Biochemist: The target is a thioredoxin-dependent peroxiredoxin from Pseudomonadota: MNVGDTIPDFTFTATNGLQAKLSDYRGQNVVLYFYPKDATPGCTTEGQNFRDAYPQFRNLNTQIFGVSRDSLKSHENFKAKQNFPFELITDSDEHLCQLFDVIKMKSMYGKQVRGIERSTFLIDAEGKLKKEWRKLSVKGHIDDVLSSLK

The starting antibody Fv, numbered sequentially along each chain, is: VH: EVQLVESGGGLVKPGGSLRLSCAASGFIFSNHRMNWVRQAPGKGLEWVGRILNGANNSPTDYAAPVKGRFTISRDDSKNTLYLQMNSLKSEDTAVYYCTTRILPEGDDKHIDYWGQGTLVTVSS VL: QSVLTQPPSVSGAPGQRVTISCTGSSSTIGEDLYIYWYQQLPGTAPKLIIYGNDKRASGVPDRFSASKSGPSASLAITGLQAEDEADYYCQSFDIALGFRTVFGTGTKVTVL

Predicted structure:
């Protein structure tokens, strides 16, 4: 999957009872951000930064979804504790992770660990991949994403 | 205020055709998938088919009993959903509803909207 | 064709509790699929009362509750009142058939 490609449609299940298809969001931009695990420091900071900028995204006709392999119950707790105004998609079977190729081997505490590489995908109103950020640092990331929408 | 208003129902003979309309207002019609659901007198709800939003070139899907006989279309410039019913059978006799579920923002509760329905009677 | 099976009827006296079951398959009642519940009063269009397995829609009193476990879902009405007499439908999607809408067979609730 390359920039400019149409994202294959998919169904997803998320917090707040949301069950939909990606194609339901045609006509607006969609930011999907993949993160390793709920309620960890980096993932909390990333979510908070998206939360704090959410009004700016909506003014740019852009929806945000966080994606991890955590359970729906974990996602509901994380969303509630952090007061996220957007939904968290559960990808426990790794279907979205495989589609976006975000599972990587990485070194953690001297061991090779299989997990989500922190990534963000900007999908335009026609359902095409506009930009991707892979192996990203949380610092400054939201400003980069906003700049790509302007 | 969101409204869905069906029209075009009536009496038709087996083998005949009928076109239903659903006029929509109060939301951005082109951003939402739409469904037709029917209910035979004294019976339960039966999904008839779905059309995706206009930005997808409006793909459709149908329940097996109606596939090949019914066609769903939409005109986003008129905020109108259509159901073309051909080769009608007595078992197609039902109240036909158009319906949609609005995608929530943030912690908003889910809302779906249904029209009041239009009666189609297929009888010789 | 996908089917969500419900009992045809349940009944209870005012103030009692009734439950309505909804049984499907892994493609219609699975871990990552939501169950919705509708109330249909006589002569009216259906009204969404439960979404996301257990979340009440706006204006739905807390005596309505729902849950999902394995291949089954359940709607409970406590403190049964005369106005609760209606037909009730569960609803899901069938992911094996391209995300098609599936309604349950329906349950008539009678208040004695």
């Amino acid at each position: 999957m390359n920039v400019g490609d149409t994202i294959p449609d998919f169904t997803f299940t998320a917090t707040n009872g949301l069950q939909a298809k990606l194609s339901d969001y045609r006509g607006q931009n969609v930011v999907l951000y993949f993160y390793p695990k709920d309620a960890t420091p980096g993932c909390t900071t990333e979510g908070q930064n998206f939360r704090d900028a959410y009004p700016q995204f909506r003014n740019l006709n852009t929806q945000i979804f966080g994606v991890s392999r955590d359970s729906l119950k974990s996602h509901e707790n994380f969303k509630a504790k952090q007061n996220f105004p957007f939904e968290l998609i559960t990808d426990s079977d790794e279907h979205l992770c495989q589609l976006f190729d975000v599972i990587k081997m990485k070194s953690m505490y001297g061991k090779q660990v299989r997990g989500i590489e922190r990534s963000t995908f900007l999908i335009d109103a026609e359902g095409k991949l506009k930009k991707e950020w892979r192996k990203l640092s949380v610092k400054g990331h939201i400003d980069d994403v906003l700049s790509s929408l302007k | 205020e969101v409204q869905l208003v069906e029209s075009g129902g009536g009496l038709v003979k087996p083998g005949g055709s009928l076109r239903l309309s659903c006029a929509a207002s109060g939301f951005i019609f082109s951003n939402h998938r739409m469904n037709w659901v029917r209910q035979a007198p004294g019976k339960g709800l039966e999904w008839v088919g779905r059309i995706l939003n206009g930005a997808n070139n409006s793909p459709t899907d149908y329940a097996a009993p109606v596939k090949g006989r019914f066609t769903i279309s939409r005109d986003d410039s008129k905020n109108t959903l259509y159901l073309q019913m051909n080769s009608l059978k007595s078992e197609d006799t039902a109240v036909y509803y158009c319906t949609t579920r609005i995608l929530p923002e943030g912690d908003d509760k889910h809302i779906d909207y249904w029209g009041q329905g239009t009666l189609v009677t297929v009888s010789s | 064709q996908s089917v969500l099976t419900q009992p045809p009827s349940v009944s209870g006296a005012p103030g009692q509790r009734v439950t309505i079951s909804c049984t499907g398959s892994s493609s219609t009642i699975g871990e990552d699929l939501y169950i919705y519940w509708y109330q249909q009063l006589p002569g009216t269009a259906p009204k969404l009362i439960i979404y996301g397995n257990d979340k009440r829609a706006s204006g739905v009193p807390d005596r309505f509750s729902a849950s999902k476990s394995g291949p089954s879902a359940s709607l409970a009405i406590t403190g049964l009142q005369a106005e609760d007499e209606a037909d009730y439908y569960c609803q899901s999607f069938d992911i094996a058939l391209g995300f098609r809408t599936v309604f349950g067979t329906g349950t008539k609730v009678t208040v004695l």

Where does it sit?

Structural biologist: Across the target's strand and loop residues from T11 to K21, the helical turn around D24, and a neighbouring patch near K79 and P85. All the structures and outcomes here are computed, not measured.

Biochemist: Would Y to D at light-chain position 51 strengthen the grip?

Structural biologist: This framework tyrosine only grazes the target's N16 and G17. The predicted grip is far weaker, and no reliable pose emerges. Such light contact doesn't explain the loss; perhaps the ring supports the nearby binding loops.

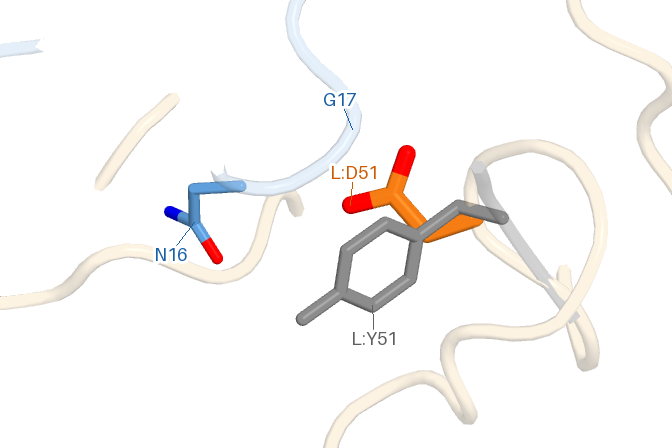
Light-chain Y to D at position 51, overlaid on the earlier pose near target N16 and G17, with the old side chain gray, the new one orange and target residues blue. Here and below, any dashes link polar atoms that lie close in one sampled model; the text follows the consensus of the predictions, so the two can differ.

Biochemist: What's the outcome of L to M at heavy-chain position 103?

Structural biologist: This CDR-H3 leucine rests against the target's D24 and Y25. A large reduction in binding is predicted, with no dependable placement of the antibody. Methionine is also hydrophobic, so leucine's compact, branched shape may be what matters.

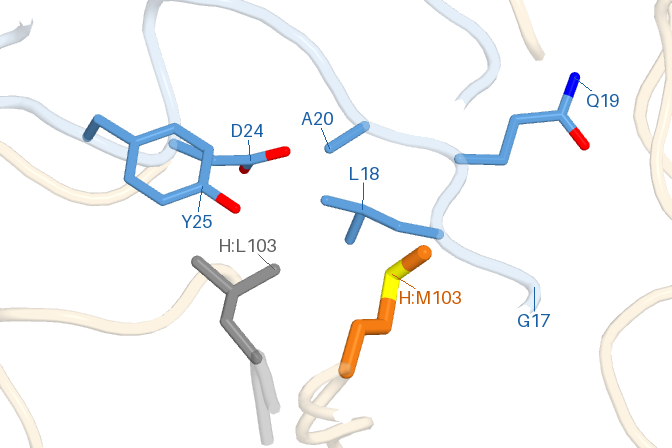
Heavy-chain L to M at position 103, overlaid on the earlier pose near target L18, D24 and Y25.

Biochemist: Does Y to H at light-chain position 36 outperform the running best?

Structural biologist: The tyrosine, in CDR-L1, brushes the target's G17 and Q19. Yes, the design is predicted to outperform, and becomes the running best. Histidine touches the same residues just as lightly, but light-chain D32 no longer lies close to the target's D93. The smaller ring may let the loop settle away from that repulsion.

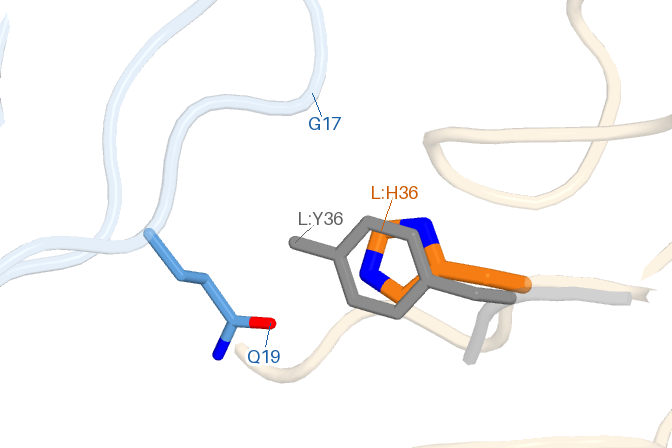
Light-chain Y to H at position 36, with target G17 and Q19.

Biochemist: With H36 carried forward, is binding gained or reduced by H to F at heavy-chain position 110?

Structural biologist: This CDR-H3 histidine hydrogen-bonds to the target's N16 backbone and lies against G17. Predicted binding is sharply reduced. Phenylalanine still covers G17 but cannot make the hydrogen bond. Heavy-chain N53, E105 and G106 also lose bonds to the target, suggesting that the histidine helps position the wider interface.

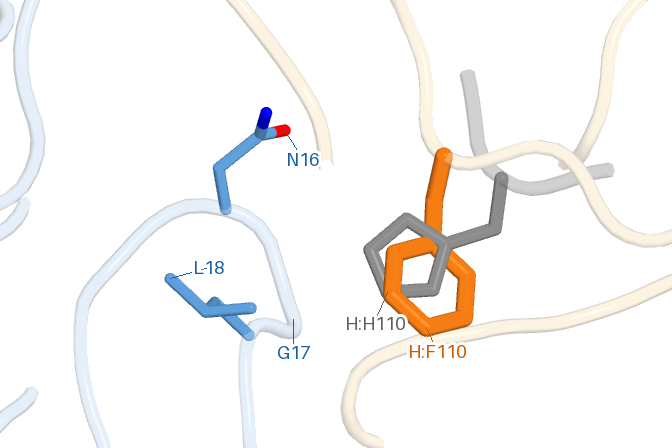
Heavy-chain H to F at position 110, with target N16, G17 and L18.

Biochemist: Does Y to E at light-chain position 34 give better affinity?

Structural biologist: This CDR-L1 tyrosine nestles among the target's T13, G17, L18, Q19 and L72. It hydrogen-bonds to the A14 and G17 backbones, while its own backbone bonds to Q19. Predicted affinity is much poorer, and the pose is uncertain. Glutamate probably cannot replace the ring's packing, and would bring charge into a snug space.

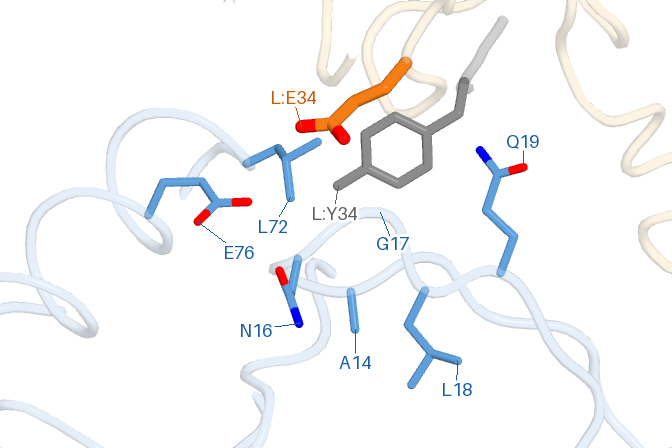
Light-chain Y to E at position 34, with target A14, G17, Q19 and L72.

Biochemist: Would D to G at light-chain position 32 tighten the hold?

Structural biologist: The aspartate, also in CDR-L1, contacts the target's T90 and hydrogen-bonds to S92, while its backbone bonds to T13. No, the modelled hold weakens greatly, with no trustworthy pose. Glycine removes the side-chain contacts and may make the loop too flexible.

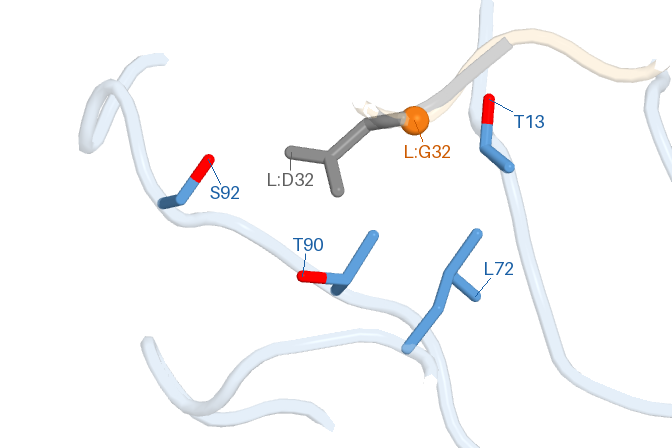
Light-chain D to G at position 32, overlaid on the earlier pose near target T13, T90 and S92.

Biochemist: What comes of D to Y at heavy-chain position 108?

Structural biologist: This CDR-H3 residue bonds to the target's N16 through its own backbone. The prediction is a large reduction in binding. That bond survives, and heavy-chain G106 gains one to P85, but heavy-chain L103 leaves D24 and light-chain D32 again approaches the target's D93. The ring may shift the loop without adding contacts of its own.

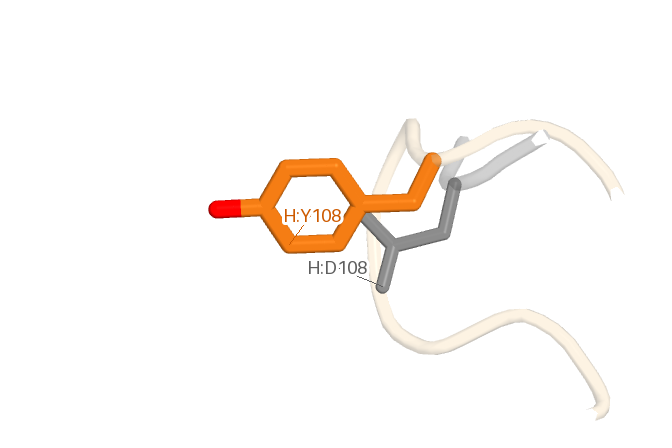
Heavy-chain D to Y at position 108, with no target residue close enough to be drawn.

Biochemist: Does F to Q at light-chain position 93 beat the running best?

Structural biologist: This CDR-L3 phenylalanine leans on the target's Q19. No, it is predicted to underperform badly. Glutamine hardly reaches Q19, and light-chain F99 loses its packing against Q19 and A20. The ring probably braces F99 as well as touching the target.

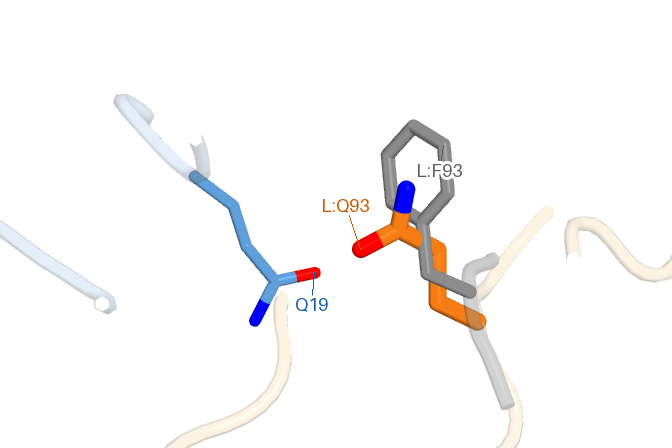
Light-chain F to Q at position 93, with target Q19.

Biochemist: Is binding gained or reduced with Y to N at light-chain position 34?

Structural biologist: The running best still has the tyrosine there, reaching from the target's T13 to L72. Binding is heavily reduced in the prediction, and no convincing pose forms. Asparagine is neutral, so glutamate's charge is unlikely to be the whole story; both lack the broad ring.

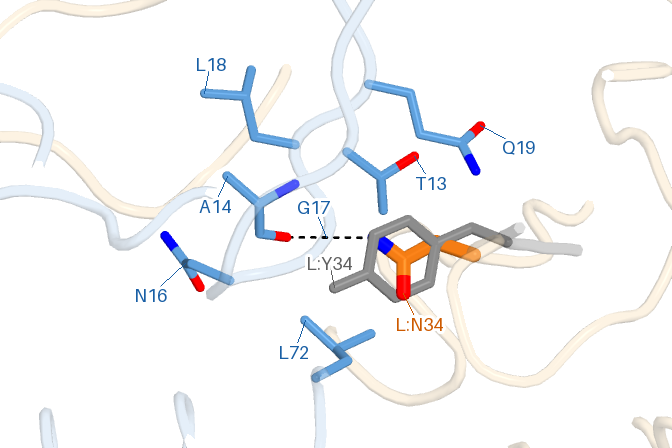
Light-chain Y to N at position 34, with target T13, G17, Q19 and L72.

Biochemist: Does F to G at light-chain position 93 improve affinity?

Structural biologist: That removes the ring lying against the target's Q19. No, expected affinity is far poorer. Glycine makes no lasting contact with the target. Together with glutamine, this suggests that the position needs hydrophobic bulk.

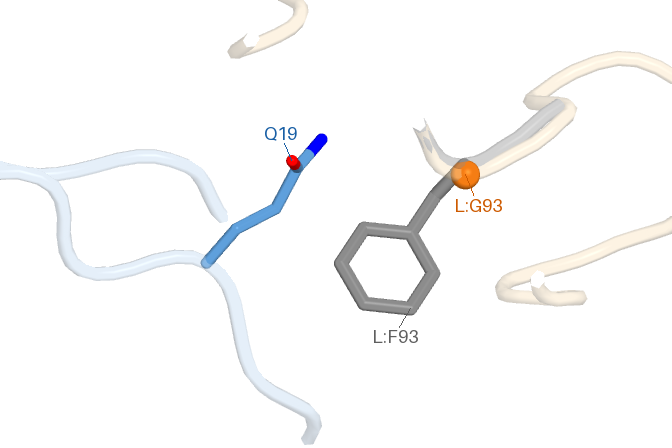
Light-chain F to G at position 93, with target Q19.

Biochemist: Would D to Y at heavy-chain position 107 strengthen the grip?

Structural biologist: This CDR-H3 aspartate forms a salt bridge with the target's K79, but also sits near the negative E87. Yes, predicted binding strengthens, making this the running best. Tyrosine lies along K79 and hydrogen-bonds to the K79 and F84 backbones. Heavy-chain G106 gains backbone bonds to K79, P85 and E87. Removing the repulsion and seating the loop more closely probably outweigh the lost salt bridge.

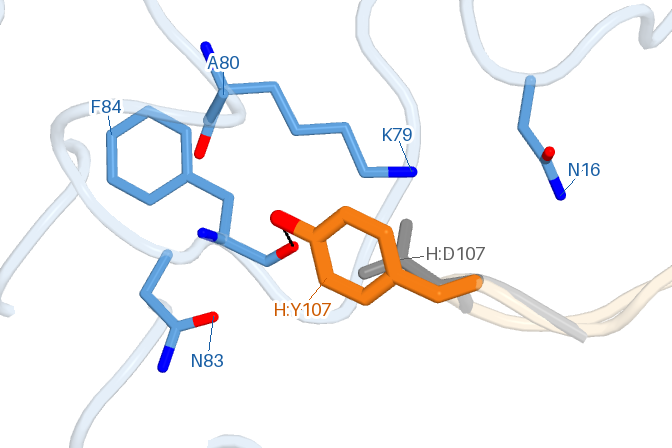
Heavy-chain D to Y at position 107, with target K79, A80, N83 and F84.

Biochemist: Keeping light-chain H36 and heavy-chain Y107, what's the outcome of Y to R at light-chain position 34?

Structural biologist: The tyrosine supplies that spread of packing and hydrogen bonds around the target's G17. A large drop in binding is predicted. Arginine keeps the T13 and Q19 contacts but loses those to A14, G17, L18 and L72. Light-chain D32 also leaves T90 and S92 and nears the target's D93. Length apparently cannot substitute for a flat ring with a hydroxyl.

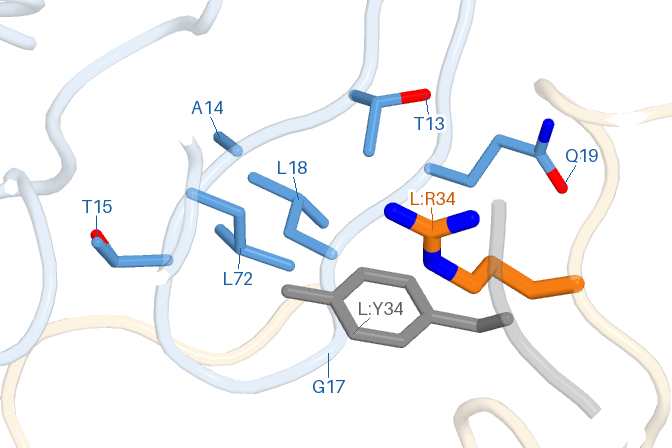
Light-chain Y to R at position 34, with target T13, A14, Q19 and L72.

Biochemist: Does L to F at heavy-chain position 103 outperform the running best?

Structural biologist: The leucine still sits against the target's D24 and Y25. No, this design is predicted to underperform. Phenylalanine keeps D24 and trades Y25 for L18 and A20, while heavy-chain P104 loses L18 and heavy-chain G106 loses its bond to E87. As with methionine, a different hydrophobic shape seems to fit less well.

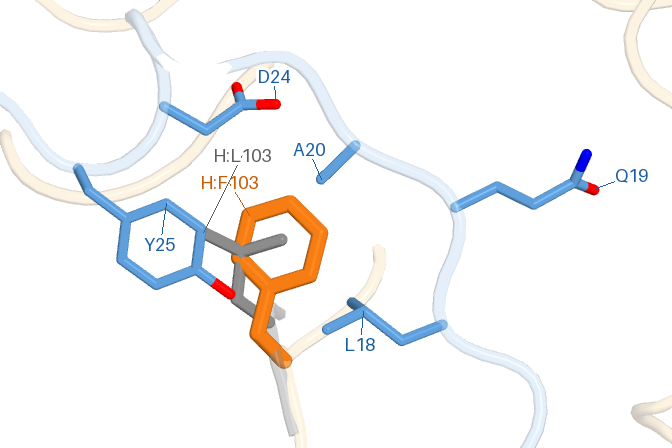
Heavy-chain L to F at position 103, with target L18, A20, D24 and Y25.

Biochemist: Is binding gained or reduced with D to W at heavy-chain position 108?

Structural biologist: The aspartate's contact remains its backbone bond to the target's N16. Computed binding is reduced. Tryptophan only skims N16, and light-chain Y34 loses its bond to G17. Heavy-chain L103 comes off D24, as it does with tyrosine here, so large rings probably disturb the loop.

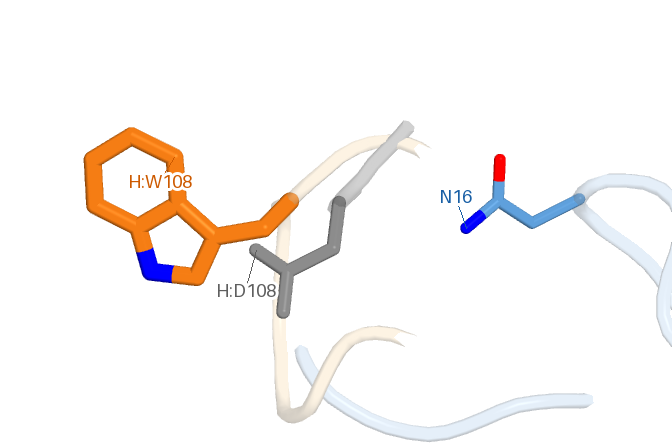
Heavy-chain D to W at position 108, with target N16.

Biochemist: Does G to L at light-chain position 52 give better affinity?

Structural biologist: This CDR-L2 glycine makes only glancing contact with the target's G17. No, predicted affinity is far poorer, without a credible pose. There may be no room for a bulky side chain so near the target's backbone.

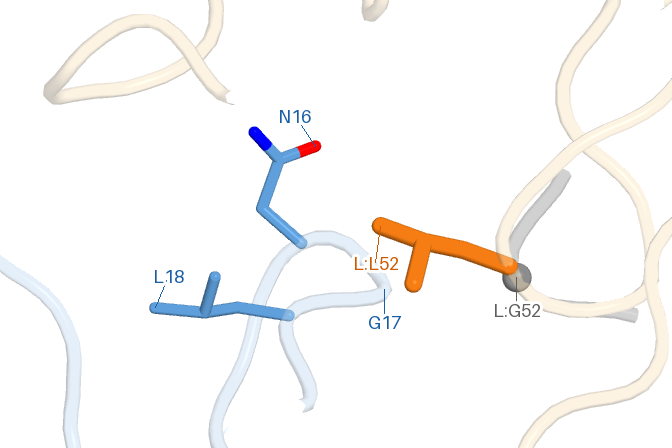
Light-chain G to L at position 52, overlaid on the earlier pose near target N16, G17 and L18.

Biochemist: Would G to Y at light-chain position 52 strengthen the hold?

Structural biologist: It replaces the same glycine beside the target's G17. No, the predicted hold is much weaker, and the pose is again unresolved. Crowding would explain both replacements, though the loop might also need a backbone shape that favors glycine.

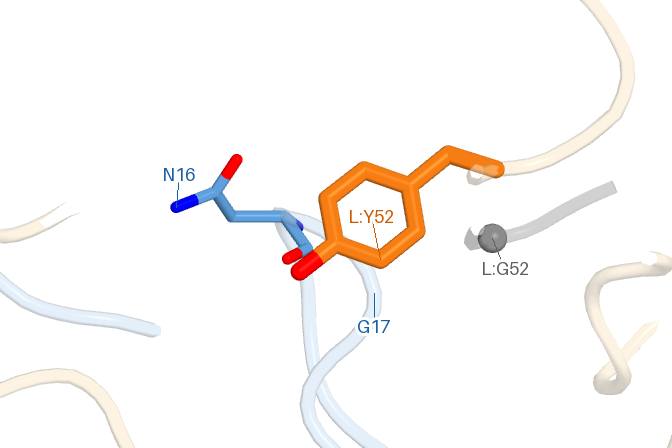
Light-chain G to Y at position 52, with target N16 and G17.

Biochemist: Which design is best overall?

Structural biologist: The one combining Y to H at light-chain position 36 with D to Y at heavy-chain position 107. It has a confidently modelled interface and is predicted to bind far better than the start. Its sequence is: VH: EVQLVESGGGLVKPGGSLRLSCAASGFIFSNHRMNWVRQAPGKGLEWVGRILNGANNSPTDYAAPVKGRFTISRDDSKNTLYLQMNSLKSEDTAVYYCTTRILPEGYDKHIDYWGQGTLVTVSS VL: QSVLTQPPSVSGAPGQRVTISCTGSSSTIGEDLYIHWYQQLPGTAPKLIIYGNDKRASGVPDRFSASKSGPSASLAITGLQAEDEADYYCQSFDIALGFRTVFGTGTKVTVL

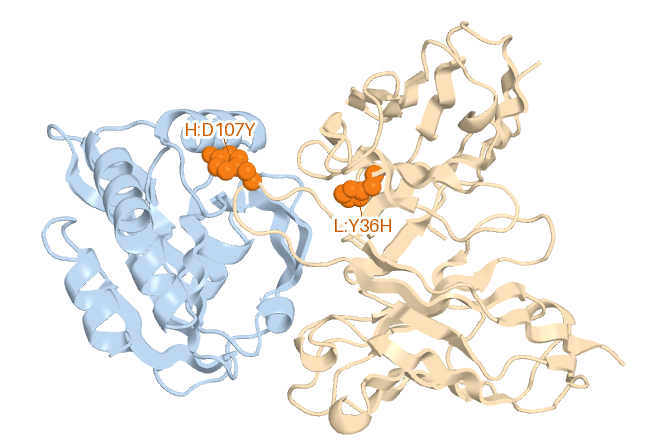
The whole final complex, with the target pale blue, the binder pale orange and the side chains that differ from the start as orange spheres.

Biochemist: So what does this target want from a binder?

Structural biologist: The predictions favor a close fit around the target's N16 to Q19. On the light chain, that means tyrosine at 34 for packing and hydrogen bonds, phenylalanine at 93 against Q19, and aspartate at 32 to reach S92. They also favor tyrosine at 51, glycine at 52, and histidine over tyrosine at 36.

On the heavy chain, they favor a hydrogen-bonding histidine at 110, a branched leucine at 103 against D24 and Y25, aspartate at 108, and a neutral tyrosine at 107 beside K79. Heavy-chain R33 and E105 form salt bridges with the target's D24 and R58, and light-chain F99 covers Q19 to K21, though no design here changes them.

The predictions argue against bulk at light-chain 52 or heavy-chain 108, stripping the rings from light-chain 34, 51 or 93, and placing negative charge close to the target's E87 or D93.